# Side-chain requirements of a minibinder against an Enterococcus mRNA interferase

The target is an mRNA interferase from Enterococcus: MVRQGDILFIDLNPTKGNEMAKKRPCVVVSNDYYNKSFNTVLVMPISSSKKYLEEKFVRSNAFQTVTETQKSKVQGTILCQHIRSVDLLHRSNLEVVDTVTAEMKERLSEITKYFF

The starting design is a 65-residue minibinder: QQFSDEVLQELLEGAMYILTGKEYEDLSEEEKERGREFLKRFKEMMKKKPLSLKDFFKEFKEFFA

The two are predicted to dock like this:
């Protein structure tokens, strides 16, 4: 079972034409109750694009820079506004590769409240 | 400025996905036009006072209610 704050590689390509699609690291932001109760989880993609290190993005809470994770395997910028509902069975191999820090998990929880 | 035009466009695309379930390029021209109208209104509000990310989504939800 995946938990809130877990990072997985997920295929976010919506449909066909997927010969060039790549899985992206995404952080699970739905809580553990939601994750047990539904067939989908809410995720935010993590981008490695260096443009998100520019001040215009960094000063907005929608773009959360990740410099530390529990296993030090993932870095980049969490695109909080790009929240997606995904079926992990069909869009991933269910392998949790890393987990965000407890501080980041709390921060993402607060930001997620703005959406709903 | 609080949010650049580039940041505002990325915020709009995310908010429209939350509302419609569609990626931006799959939105109808009418949906895109309404999004542009919202951003115009939000930019006018930004000229008068500082607005937060929370304000963006609050105003978005009210505009599309």
């Amino acid at each position: 079972m995946v938990r809130q704050g877990d990072i997985l590689f997920i295929d976010l390509n919506p449909t066909k034409g997927n010969e060039m699609a790549k899985k992206r690291p995404c952080v699970v932001v739905s809580n553990d109750y939601y994750n047990k109760s539904f067939n989908t989880v809410l995720v935010m993609p993590i981008s490695s694009s260096k443009k998100y290190l520019e001040e215009k993005f960094v000063r907005s809470n929608a773009f959360q820079t990740v410099t530390e994770t529990q296993k030090s395997k993932v870095q980049g910028t969490i695109l909080c506004q790009h929240i997606r509902s995904v079926d992990l069975l069909h869009r991933s191999n269910l392998e949790v590769v890393d987990t965000v820090t407890a501080e980041m998990k709390e921060r993402l929880s607060e930001i997620t409240k703005y959406f709903f | 400025q609080q949010f650049s035009d580039e940041v505002l466009q990325e915020l709009l695309e995310g908010a429209m996905y939350i509302l419609t379930g569609k990626e931006y390029e799959d939105l109808s021209e009418e949906e895109k036009e309404r999004g542009r109208e919202f951003l115009k209104r939000f930019k006018e509000m930004m000229k008068k006072k500082p607005l937060s990310l929370k304000d963006f989504f609050k105003e978005f939800k009210e505009f599309f209610a």

The site combines basic target residues (K51, K56, R59 and R84) with nonpolar and aromatic ones. The binder's first helix sets E6 and E10 against target K51, and I18 against target I83 and F115, while its third helix lies along target Y114 and F115.

All structures and binding effects described here are computed, not measured. Each step modifies the baseline, meaning the best design so far.

## 1. F3M and Y17T

With F3M and Y17T, the binder is expected to bind far less tightly. In the baseline, F3 in the N-terminal loop grazes target S60, and Y17 in the first helix rests on target R84. The variant has no reliable placement on the target. Threonine may be too short to cover the arginine, but the two substitutions cannot be judged separately, and neither is kept.

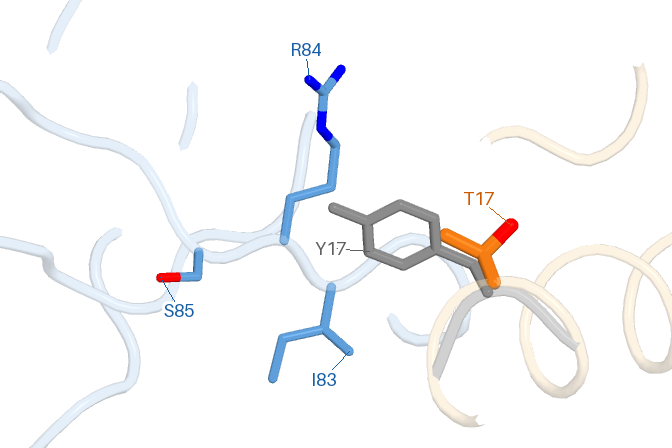
Y17T near target I83, R84 and S85, with the old side chain in gray, the new one in orange and target residues in blue. Each close-up shows one of several predicted models, with close polar atoms joined by dashes; the text counts only contacts that most of the models share.

## 2. M45E and K58R

Under M45E and K58R, the predicted affinity moves upward. Position 45, in the second helix, and position 58, in the third, make no lasting target contact before or after. Elsewhere, binder E10 gains a hydrogen bond to target Q81, and binder I18 reaches target F116, so the benefit may be indirect. Both substitutions enter the baseline.

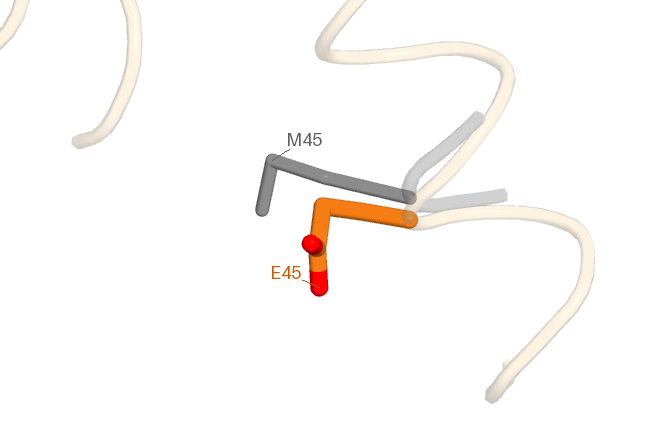
M45E, with no target residue near enough to show.

## 3. E10A and I18V

For the E10A and I18V variant, we would expect binding to be much weaker than the baseline's. Binder E10 forms a salt bridge with target K51, hydrogen-bonds to Y52 and Q81, and lies against Y52 and F63. Further along the helix, I18 meets target I83, F115 and F116. Shortening both plausibly sacrifices polar and hydrophobic anchoring together. No dependable complex emerges, and the baseline stands.

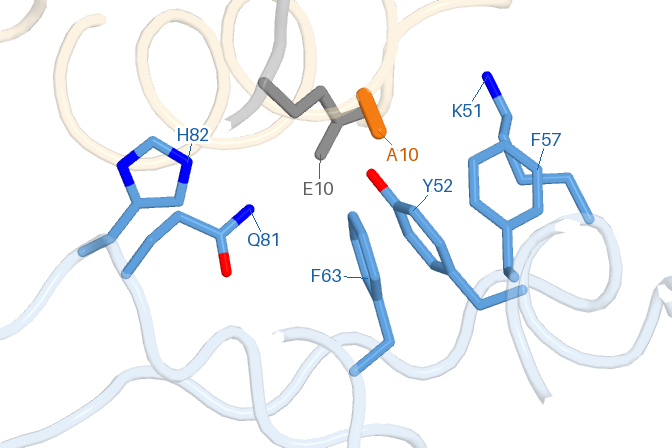
E10A among target K51, Y52, F63 and Q81.

## 4. Y17L and E23L

In the modelled complex, Y17L with E23L is a strongly affinity-reducing change. Both original residues engage target R84, the tyrosine by packing and the loop glutamate by a salt bridge. Leucine offers neither a flat ring nor a negative charge, which may explain why the variant's position becomes uncertain. The pair is discarded.

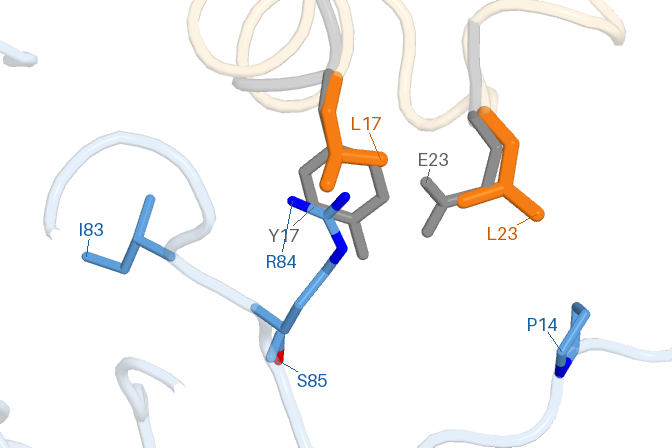
Y17L and E23L, superimposed on the baseline pose, near target I83, R84 and S85.

## 5. S4D

With S4D, the binder is expected to bind more tightly. Serine in this N-terminal loop position leans on target K56. Aspartate preserves that contact and adds a salt bridge to target R59, suggesting that a small acidic side chain suits this basic patch. S4D is carried forward.

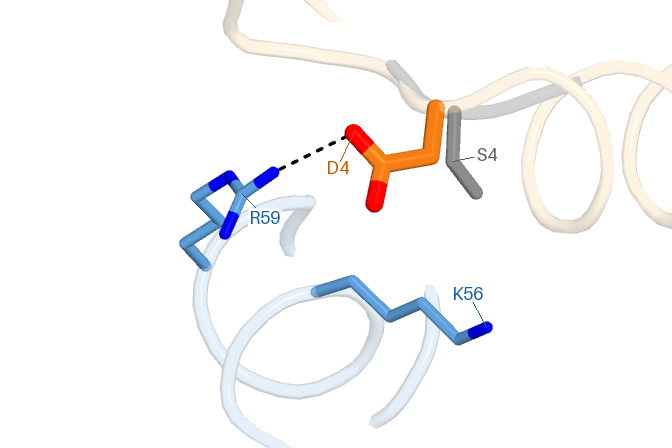
S4D beside target K56 and R59.

## 6. E6A and E10K

Under E6A and E10K, the computed affinity falls sharply. Binder E6 pairs with target K51 and K56, and binder E10 with target K51. Removing one negative charge and reversing the other probably sets the first helix at odds with these lysines. The variant cannot be placed with confidence and is dropped.

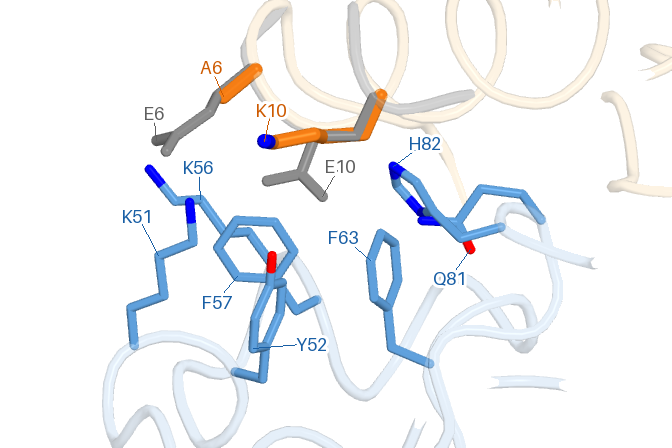
E6A and E10K, superimposed on the baseline pose, near target K51, Y52 and K56.

## 7. E62K

For the E62K variant, we would expect binding roughly on par with the baseline's. Neither side chain at this third-helix position holds a contact with the target, which likely explains why the charge reversal is tolerated. The baseline retains E62.

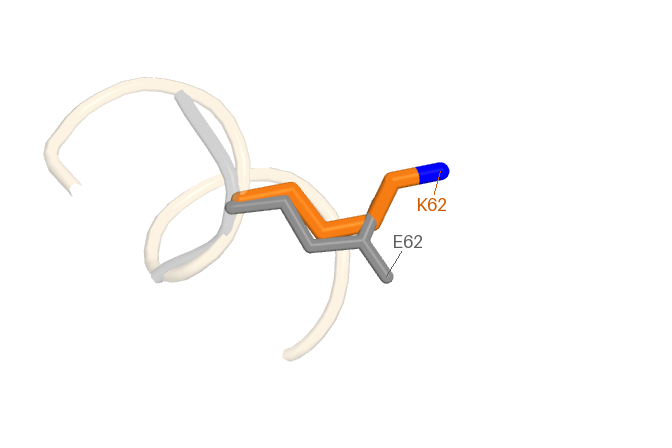
E62K, with no target residue close enough to draw.

## 8. F57P

For the bound minibinder, F57P is predicted to reduce affinity greatly. Binder F57 extends from the third helix onto target Y114 and F115. Proline removes the aromatic ring and may also distort the helix, since it lacks a backbone amide hydrogen. No credible binding arrangement remains, and phenylalanine stays.

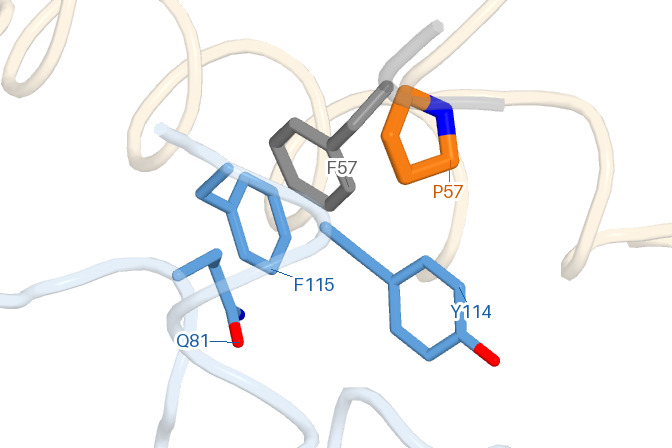
Binder F57P facing target Q81, Y114 and F115.

## 9. Q2K and I18A

With Q2K and I18A, the binder is expected to bind much less tightly. Binder Q2 only brushes target R59, and lysine there makes no stable contact. Alanine at 18 loses the packing against target I83, F115 and F116. That hydrophobic loss seems the likelier cause, although lysine near an arginine could contribute. Neither substitution is retained.

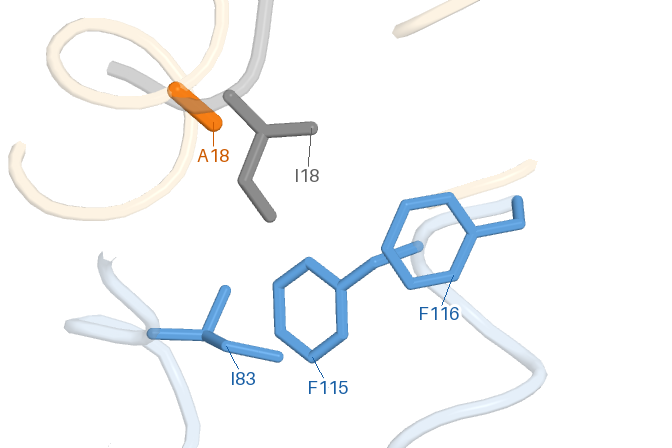
I18A opposite target I83, F115 and F116.

## 10. L53A and K61M

Under L53A and K61M, the predicted affinity drops steeply. In the third helix, L53 sits against target N61, A62 and Y114, while K61 hydrogen-bonds to the backbone of target Y114. Alanine fills less space and the methionine side chain cannot donate that bond, so either could be responsible. The variant lacks a well-defined pose and is set aside.

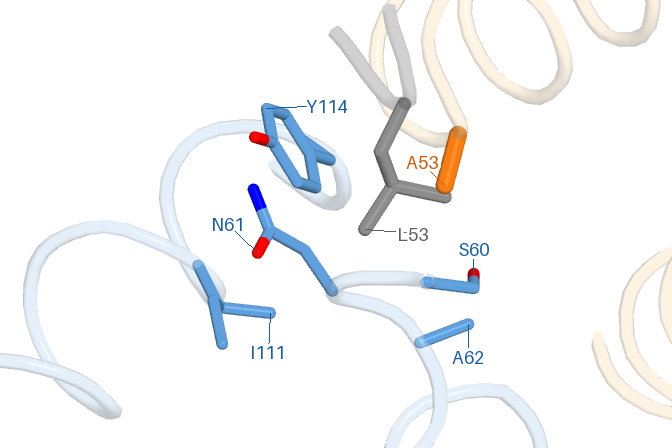
L53A near target N61, A62 and Y114.

## 11. L53F

For the L53F variant, we would expect far weaker binding than the baseline's. Phenylalanine keeps leucine's partners and adds target Q81 and F115, but binder F57 loses target Y114 and binder F3 loses target S60. The larger ring may wedge the surfaces apart despite its added contacts. Leucine remains.

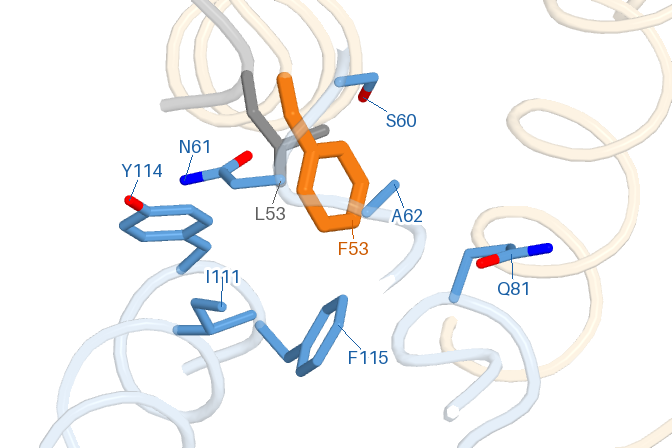
L53F among target N61, A62, Q81, Y114 and F115.

## 12. D4Y and Y17S

In the computed complex, D4Y with Y17S is a strongly affinity-reducing change. Tyrosine at 4 still touches target K56 but cannot form the salt bridge to R59, and serine at 17 loses target R84. Binder E6 also loses its bridge to target K51, and binder L11 its contact with target Q81. Either substitution could contribute, and both are rejected.

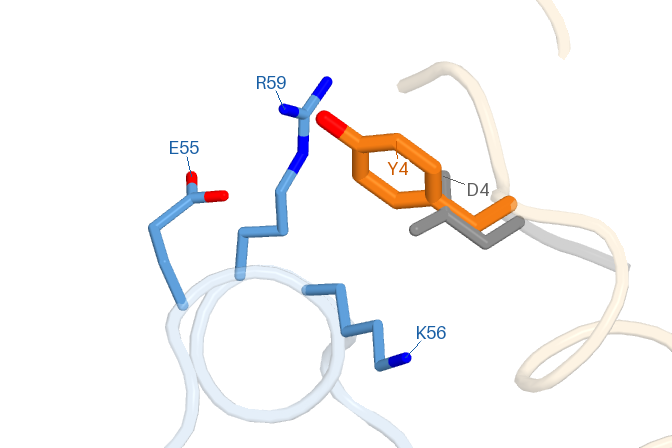
D4Y beside target E55, K56 and R59.

## 13. F57V

With F57V, the binder is expected to bind far less tightly. Valine still meets target Y114 and F115, although binder F3 parts from target S60. A small, β-branched side chain probably covers these rings less fully and suits the helix less well. The baseline is unchanged.

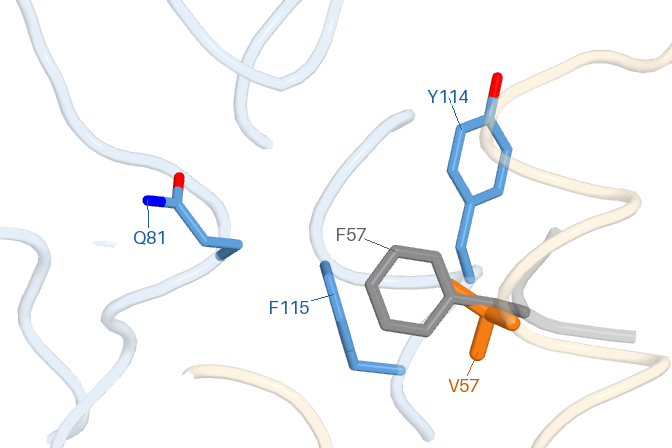
Binder F57V facing target Q81, Y114 and F115.

## 14. L53M

Under L53M, the modelled affinity moves sharply downward. Methionine retains target N61, A62 and Y114 and extends to I111, yet binder K61 loses its hydrogen bond to target Y114, and binder F3 leaves target S60. As with phenylalanine, the result suggests that leucine's shape matters beyond its hydrophobicity. L53 is kept.

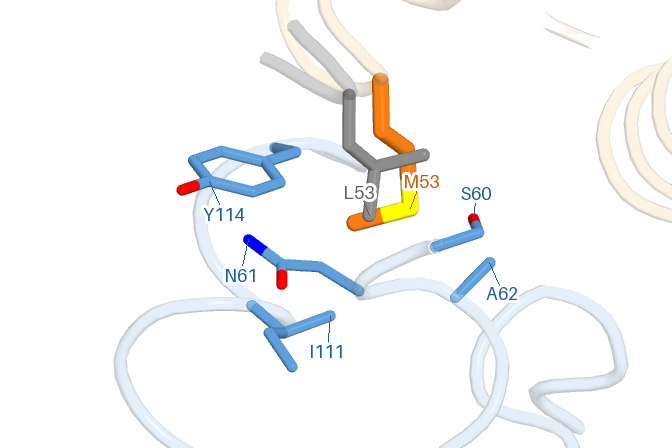
L53M near target N61, A62, I111 and Y114.

## 15. Y17D and K54Y

For the Y17D and K54Y variant, we would expect much weaker binding than the baseline's. Aspartate at 17 only skims target H82 and R84, whereas tyrosine at 54 maintains the third helix's contact with target Y114. Binder E10 gains contact with target F57. Lost packing on target R84 is a plausible cause, though K54Y cannot be excluded. Neither is adopted.

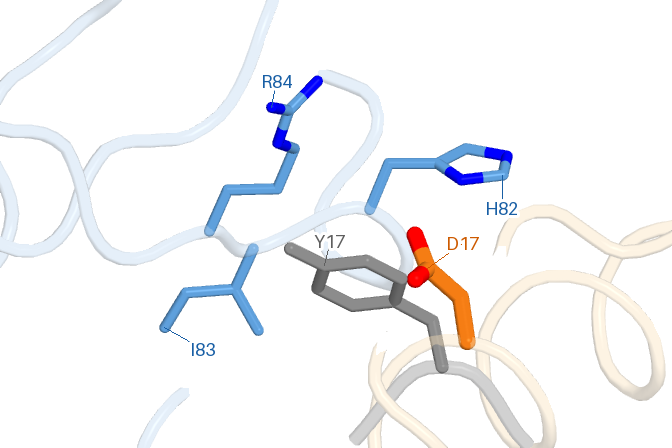
Y17D beside target H82, I83 and R84.

## 16. F3Y and L11F

For the binder on its target, F3Y with L11F is predicted to reduce affinity. Tyrosine at 3 loosens the contact with target S60. In the first helix, phenylalanine at 11 exchanges target Q81 for A62 and F63, and elsewhere binder K61 loses its hydrogen bond. The extra bulk may shift the binder's seating, and the pair is not kept.

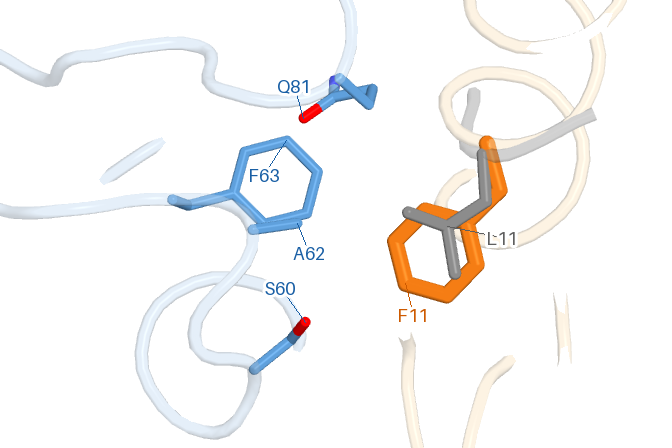
L11F among target S60, A62, F63 and Q81.

## 17. Q2P and M46D

With Q2P and M46D, the binder is expected to bind more tightly. Where Q2 scarcely reaches target R59, P2 makes a backbone hydrogen bond to it, and binder Q1 gains packing and a hydrogen bond with the same arginine. Position 46, in the second helix, has no persistent target contact in either form. Proline may stiffen the terminus in a useful conformation, but its effect is not isolated from that of M46D. Both are kept.

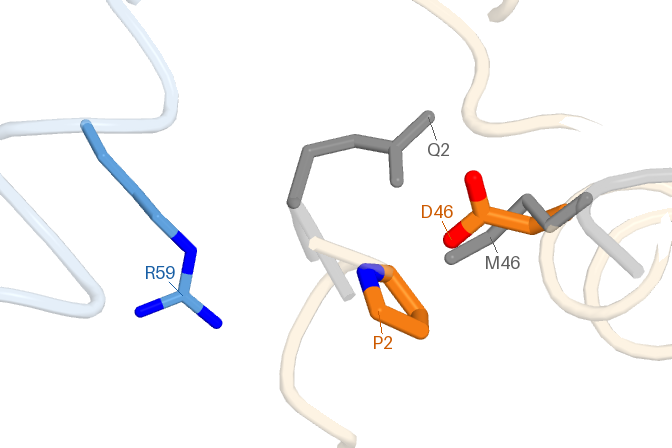
Q2P and M46D, shown with target R59.

## The resulting design

The best design carries Q2P, S4D, M45E, M46D and K58R: QPFDDEVLQELLEGAMYILTGKEYEDLSEEEKERGREFLKRFKEEDKKKPLSLKDFFREFKEFFA

It is predicted to bind far better than the starting design, and its interface is modelled with confidence. In this complex, binder D4 forms its salt bridge with target K56 instead of R59.

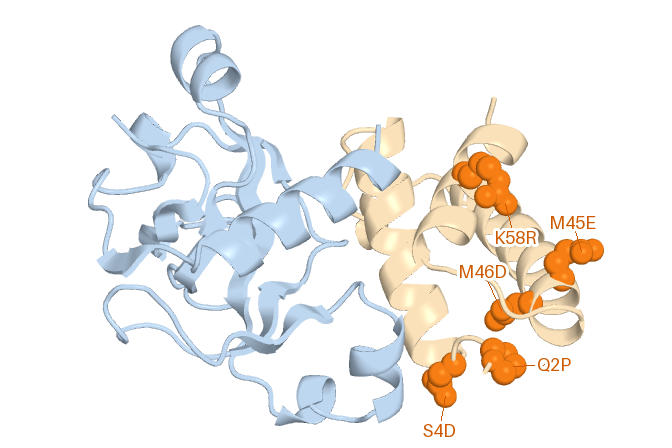
The final complex, with the target in pale blue, the binder in pale orange and side chains that differ from the start as orange spheres.

## What the target wants from a binder

The predictions favor acidic side chains at binder positions 4, 6 and 10, facing the patch formed by target K51, K56 and R59, along with an N-terminus that hydrogen-bonds to R59. They also favor binder Y17 and E23 at target R84, and binder I18 against target I83, F115 and F116. Among these positions, only 4 is tested alone.

In the third helix, single substitutions support leucine at 53, against target N61, A62 and Y114, and phenylalanine at 57, against target Y114 and F115. Binder K61 adds a hydrogen bond to the target backbone, though its own contribution is not isolated. The changes to avoid are positive charge facing the basic patch, smaller side chains at 17, 18 or 57, proline within the third helix, and bulkier or longer replacements for L53, even when they touch more of the target.